The target is a TerB family tellurite resistance protein from Bacteroidota.

Target sequence: MKSNIKLNEKECTEISTKLSFVIGSIDRVGSGFYGDEETALALLLCFKENKMLDILSNIRRIFDISLEKHLSEDEFEKFIEKEIEVWKPPYNATKEELLKLLQEC

Starting minibinder sequence: MSEEELKEYEKLKEKIIKLAIKKVAKFVKKEGITDPDEIEDLFALALNRVDRILTRYKYGDITLEEAKKRLDNYLSEFD

A model of the two together, with the target as the first chain:
Amino acid sequence: MKSNIKLNEKECTEISTKLSFVIGSIDRVGSGFYGDEETALALLLCFKENKMLDILSNIRRIFDISLEKHLSEDEFEKFIEKEIEVWKPPYNATKEELLKLLQEC
Amino acid sequence: MSEEELKEYEKLKEKIIKLAIKKVAKFVKKEGITDPDEIEDLFALALNRVDRILTRYKYGDITLEEAKKRLDNYLSEFD
């Protein structure tokens, strides 16, 4: 019996390279700026300038293609429907409240 | 993808995201859902699914016609 899902070398390399770019870029922001406001602006700039959501969506796509080949259509649909946990931003927070929350981290 | 194709893709993506938001909002009102956490989960679910389908189209895994079919099928669940 097999239940292995495989990624070829090209797929693994692309994922590893793109993840390293995302992680390294965020790490440089976190270590490179003085103060929370400057760090937050730099992080936003980092995400916008590099289209980080597109990079992460592509990585997820590579995994999704392999999962979809391995799973039945019903199993894959159930998987993506259950994958809904997201961080719930404090939408009502003022700038000052956000800064206080950052200090408590 | 060419620069022109990327511009057309981004226009399509913006249009579909707006449609998804509109359909979920109507669904929430129709079903009488008032729990903020449940409402947020529905929006996250819809936008996540839109992103998955559109990303498959962006990278050539499916055609535009297939992407539209998948989007229509999914979003009709909120009708």

All structures and binding outcomes here are computed, and none has been measured.

For the binder edits Asp37Gln and Arg56Val, the predicted outcome is a loss of affinity relative to the starting design. Originally, Asp37 hydrogen-bonds to the backbone of target Lys88, while Arg56, also on the second helix, lies against target Ile65 and forms a salt bridge with Glu68. Valine cannot supply that charge, but the edited binder has no reliable placement, so the cause is uncertain.

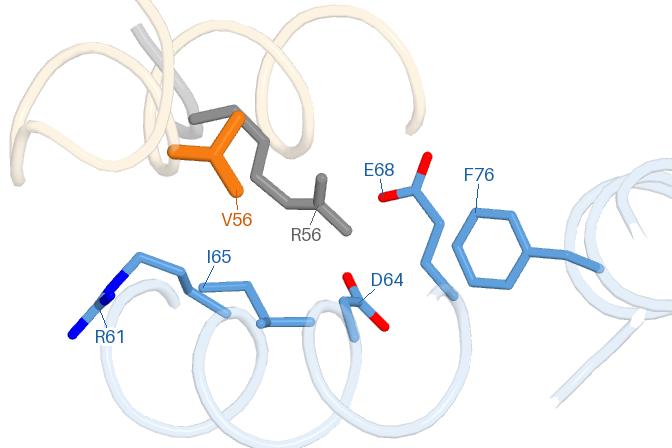
Arg56Val near target Ile65 and Glu68, with the old side chain in gray, the new one in orange and target residues in blue. In every panel, a dashed line is a polar contact in that particular model; some don't hold up in repeat predictions, and the text doesn't count them.

With Ala44Leu and Arg52Lys, affinity will probably decrease. Ala44 only grazes target Val86, whereas Arg52 packs against target Arg60 and Ile80 and pairs with Asp64 and Glu83. Lysine keeps the charge without arginine's broad, flat tip, and leucine may crowd its site, although no dependable pose emerges to confirm either idea.

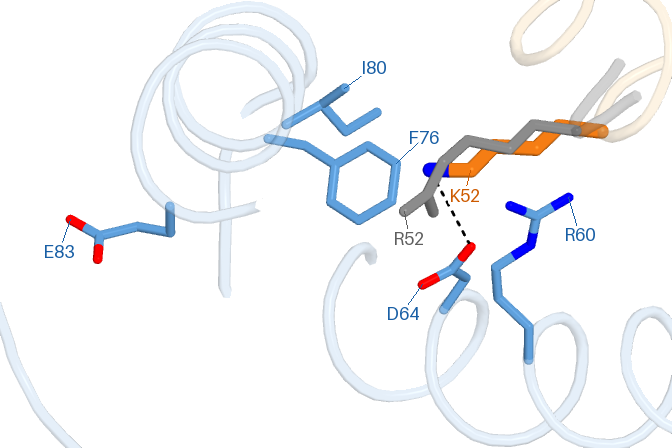
Arg52Lys among target Arg60, Asp64, Ile80 and Glu83.

Modelled binding with Lys13Glu and Tyr59Trp goes down. The first edit reverses a first-helix charge that pairs with target Asp54, and the second enlarges a ring resting on target Asn58 and Arg61. Repulsion and crowding are both plausible, but the new contacts cannot be assigned with confidence.

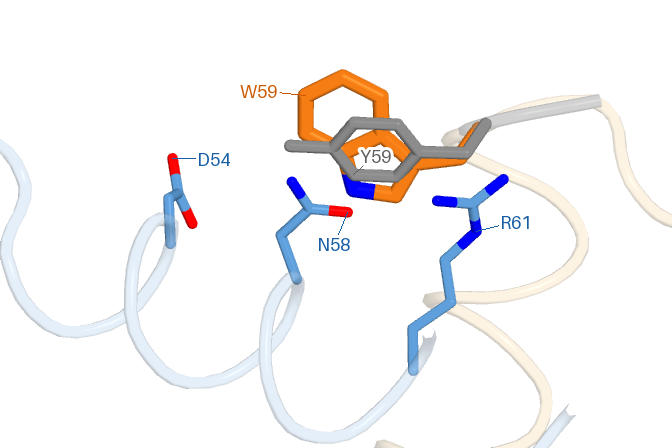
Tyr59Trp beside target Asn58 and Arg61.

Asn48Val and Arg49Gln, compared with the starting design, are predicted to reduce affinity. Valine cannot reproduce the hydrogen bond from Asn48 to target Arg60, and glutamine lacks the charge with which Arg49, lying on target Ile80, engages target Glu77. The binder's position is again unresolved.

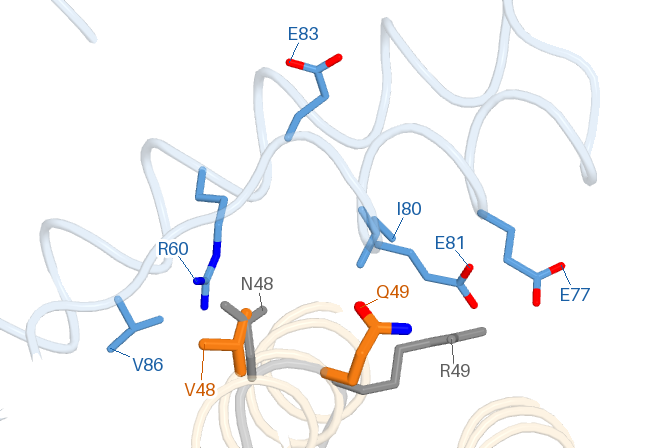
Arg49Gln and Asn48Val near target Arg60, Glu77 and Ile80.

For Lys13Glu with Arg52His, the prediction is a loss of affinity. Besides the charge reversal near target Asp54, a short, mostly neutral histidine replaces the arginine that reaches target Asp64 and Glu83. Those salt bridges are probably forfeited, though no trustworthy pose shows this. The starting design remains the best design so far.

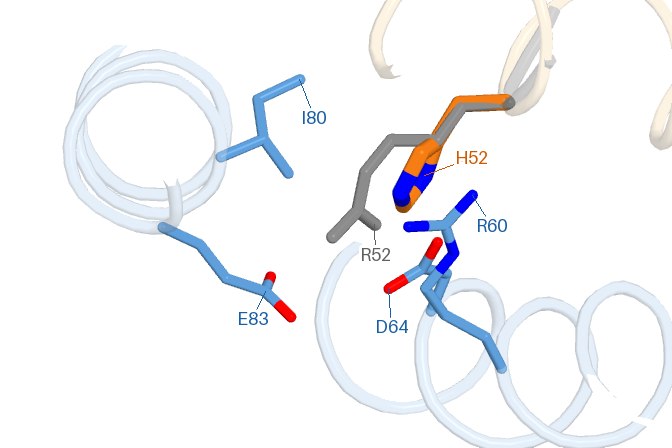
Arg52His, laid onto the earlier design's pose, near target Arg60, Asp64, Ile80 and Glu83.

With Glu40Tyr and Asn48Asp, affinity is expected to increase greatly. Position 48 turns its hydrogen bond with target Arg60 into a salt bridge, and position 40 still packs on target Tyr91, now with an aromatic ring. Binder Asp41 also gains a hydrogen bond to Tyr91, while Leu45 loses its contact with target Ile84. Charge pairing and ring packing may both contribute, and both edits are carried forward.

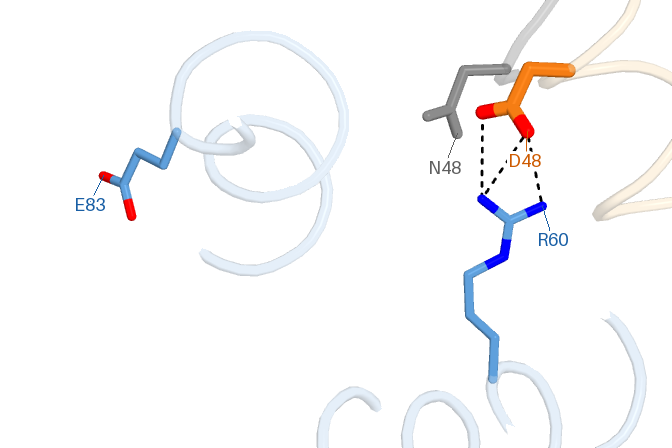
Asn48Asp beside target Arg60 and Glu83.

Predicted binding with Asp51Asn and Arg56Ile falls below that of the best design so far. Asn51 keeps the hydrogen bond to target Ser57 but loses the salt bridge to Arg60. Ile56 gives up the bridge to target Glu68 and only brushes the surrounding helix. Binder Arg70 picks up Glu68, apparently without making good the losses.

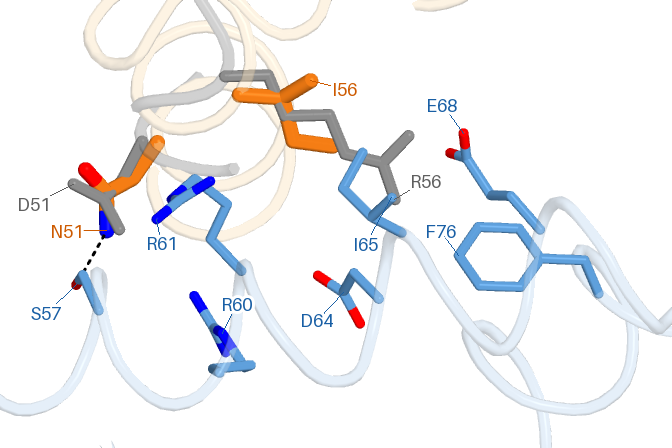
Arg56Ile and Asp51Asn along target Ser57, Arg60, Arg61 and Glu68.

Tyr40Lys and Arg56Gln are predicted to reduce affinity. Lys40 still touches target Tyr91, but offers no ring. Gln56 trades the salt bridge with target Glu68 for a hydrogen bond and no longer packs on target Arg61. Binder Arg70 again reaches Glu68, yet the weaker substitutes seem to outweigh that gain.

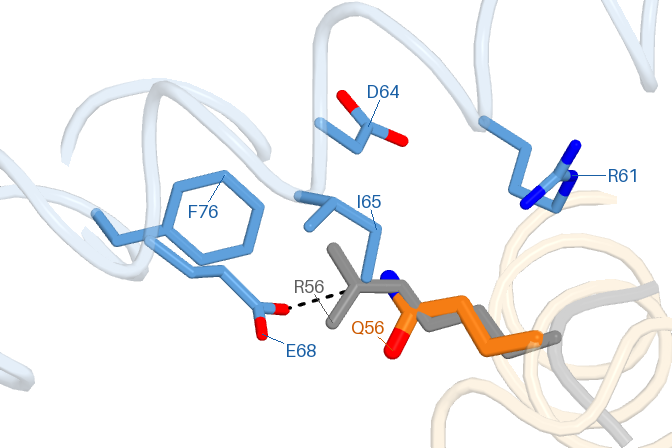
Arg56Gln near target Arg61 and Glu68.

For Asp41Glu and Lys69Arg, the predicted outcome is a gain of affinity. Glu41 keeps the hydrogen bond to target Tyr91 and packs against Lys88 and Tyr91, though the salt bridge to Lys88 goes. On the third helix, Lys69 has no stable partner, whereas Arg69 pairs with target Glu73, plausibly extending the interface. Binder Arg56 also settles against target Asp64 and Ile65, while Lys13 lets go of target Asp54. Both edits are kept.

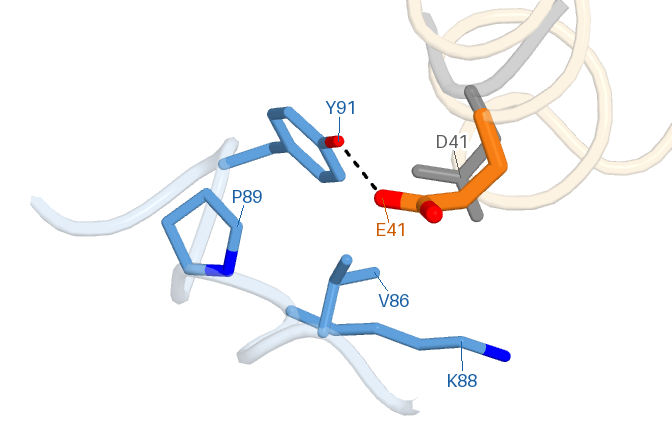
Asp41Glu beside target Lys88 and Tyr91.

With Asp37Tyr and Arg52Lys, affinity will probably decrease sharply. Tyr37 packs on target Tyr91 as the aspartate does in the best design so far. Lys52 stays close to the positive target Arg60 but loses both Asp64 and Ile80, so it appears to keep the repulsion without the compensation. The salt bridge from binder Arg49 to target Glu77 also disappears.

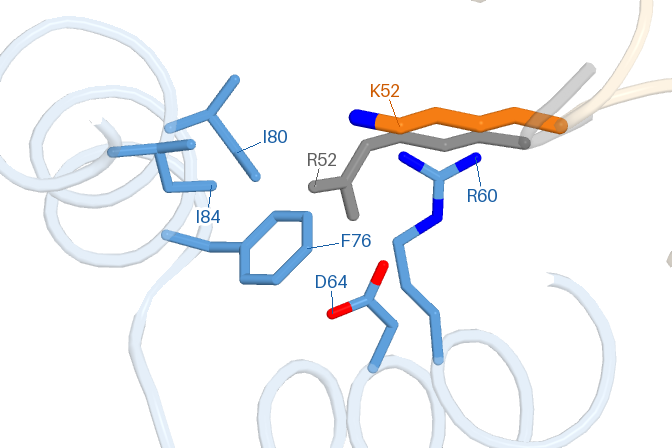
Arg52Lys near target Arg60, Asp64 and Ile80.

Modelled binding with Glu41Phe and Glu77Arg goes up. Binder Glu77, on the third helix, sits near the like-charged target Glu81, whereas Arg77 forms salt bridges with both Glu81 and the target's own Glu77. Phe41 gives up target Lys88 and Tyr91 and only skims Glu81 and Ile84. The pose shifts, bringing binder Asp37 into a salt bridge with Lys88 and Tyr40 against target Val86 and the Trp87 backbone. The charge reversal is an appealing explanation, but the shift may matter too. Both edits are retained.

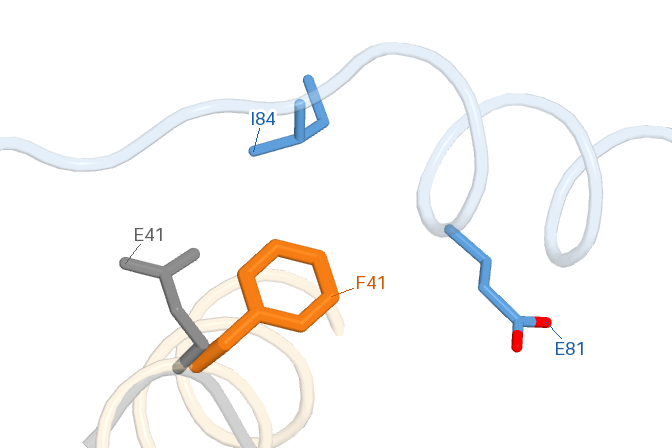
Glu41Phe near target Glu81 and Ile84, with the old binder laid onto the new pose.

Tyr40Glu and Asp61Glu, compared with the best design so far, are predicted to reduce affinity greatly. Tyr40 spreads across target Val86, Trp87, Lys88 and Tyr91 and hydrogen-bonds to the Trp87 backbone, while Glu40 keeps only the packing on Lys88. Glu61, in the loop after the second helix, preserves the contacts with target Arg61 and Ile65, which makes the missing ring the likelier cause.

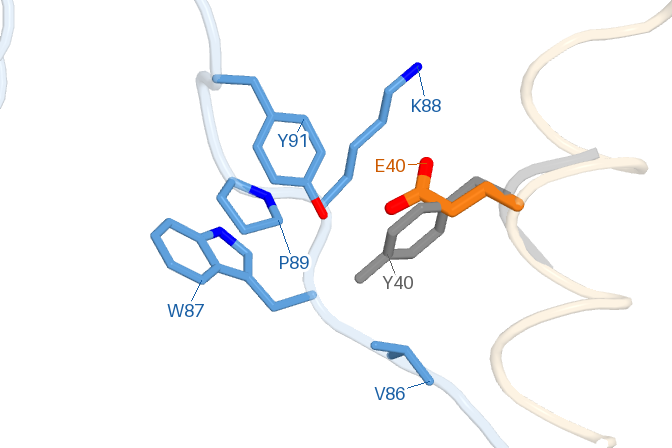
Tyr40Glu against target Val86, Trp87, Lys88 and Tyr91.

For Phe27Lys and Pro36Glu, the prediction is a gain of affinity. Position 27, on the first helix, has no lasting target contact before or after, and position 36, at the start of the second, stays at the fringe of target Lys88. The contacts do not explain the improvement. Both edits are carried forward.

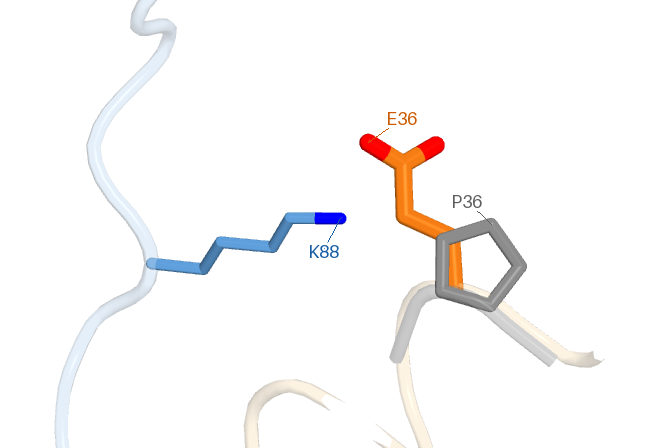
Pro36Glu near target Lys88.

With Tyr40Trp and Arg56Tyr, affinity is expected to decrease markedly. Trp40 covers the same target loop as tyrosine, but hydrogen-bonds to Tyr91 instead of the Trp87 backbone. Tyr56 packs on target Arg61, Asp64 and Ile65 and hydrogen-bonds to Asp64, at the cost of the Glu68 salt bridge. Binder Lys58 also loses target Asp54. Added bulk seems a poor exchange for these particular polar contacts.

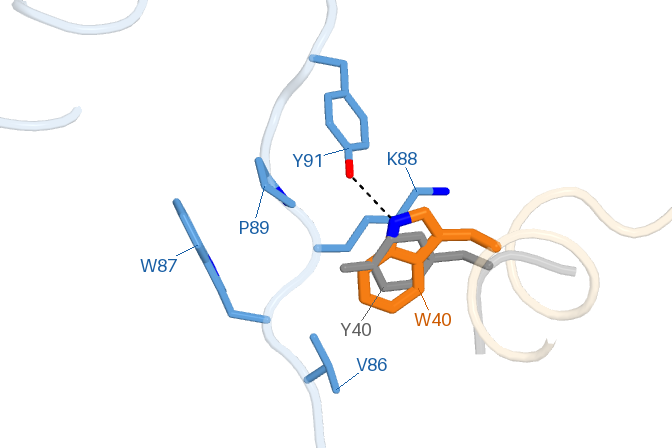
Tyr40Trp against target Val86, Trp87, Lys88 and Tyr91.

Predicted binding with Arg49Ile and Arg69Lys drops steeply. Ile49 keeps target Ile80 but loses the packing on Phe76 and the salt bridge to Glu77, and binder Tyr74 also leaves that glutamate. Lys69 fails to hold target Glu73 despite its positive charge, suggesting that this acidic stretch rewards arginine's reach.

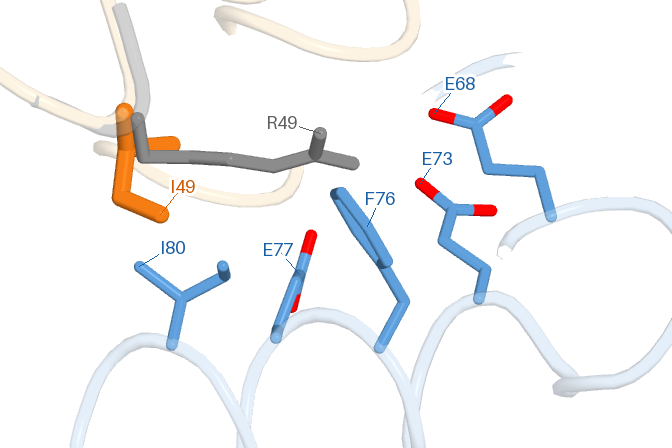
Arg49Ile near target Phe76, Glu77 and Ile80.

Phe41Val and Arg52Gln are predicted to reduce affinity greatly. Val41 loses even the light touch of phenylalanine on target Glu81 and Ile84. Gln52 still packs on target Arg60 and Phe76, but no longer reaches Ile80 or pairs with Asp64. Relief from the like charge of Arg60 apparently does not repay these losses.

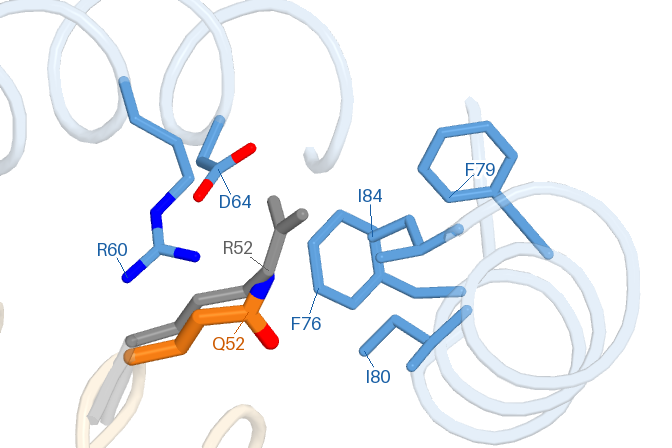
Arg52Gln among target Arg60, Asp64, Phe76 and Ile80.

For Leu45Asn and Arg56Trp, the predicted outcome is a large loss of affinity. Leu45 packs against target Ile80, Glu81 and Ile84, a largely nonpolar patch where asparagine makes no stable contact. Trp56 lies broadly across target Arg61, Asp64, Ile65, Glu68 and Phe76, but cannot form the salt bridge. Binder Tyr40 and Ala44 also lose target Val86, suggesting that the neighbouring loop contacts loosen.

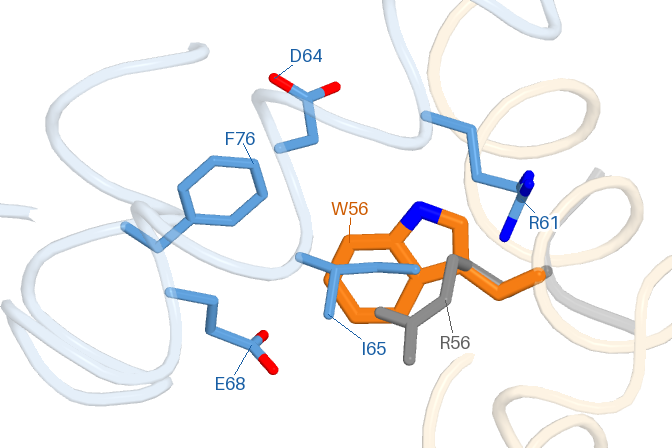
Arg56Trp across target Arg61, Asp64, Ile65, Glu68 and Phe76.

The best design overall carries Phe27Lys, Pro36Glu, Glu40Tyr, Asp41Phe (by way of glutamate), Asn48Asp, Lys69Arg and Glu77Arg. It has a confidently modelled interface and is predicted to bind far better than the starting design.

Final sequence: MSEEELKEYEKLKEKIIKLAIKKVAKKVKKEGITDEDEIYFLFALALDRVDRILTRYKYGDITLEEAKRRLDNYLSRFD

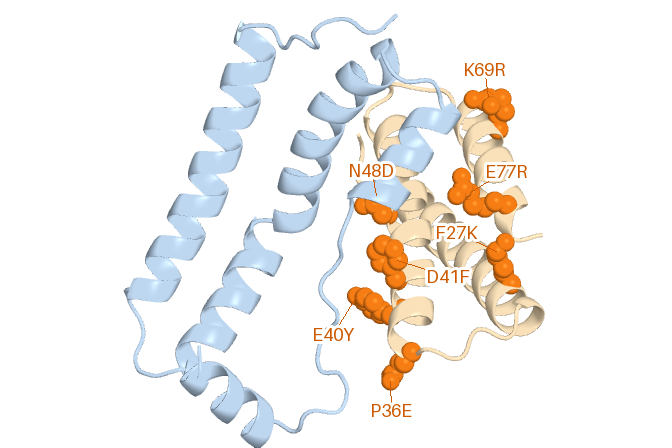
The final complex, with the target in pale blue, the binder in pale orange and side chains that differ from the start as orange spheres.

Because the edits come in pairs, preferences at single positions remain inferences. The predictions favor a binder whose second helix carries most of the interface, with Asp48 and Asp51 facing target Arg60, and arginines at 49, 52 and 56 that combine packing with salt bridges to target Glu77, Asp64 and Glu68. They favor tyrosine at 40 against the target loop from Val86 to Tyr91, and leucine at 45 against target Ile80 and Ile84. On the third helix, arginines at 69 and 77 suit target Glu73, Glu77 and Glu81. Around this core, binder Asp37, Lys58 and Asp61 pair with target Lys88, Asp54 and Arg61, and Tyr59 rests on target Asn58 and Arg61.

The predictions disfavor an acid at binder position 77, neutral residues at 48 or 51, a polar residue at 45, and lysine, glutamate or tryptophan in place of Tyr40. Every design that replaces an arginine at 49, 52, 56 or 69 is predicted to bind less well, even where lysine preserves the charge or an aromatic ring adds packing.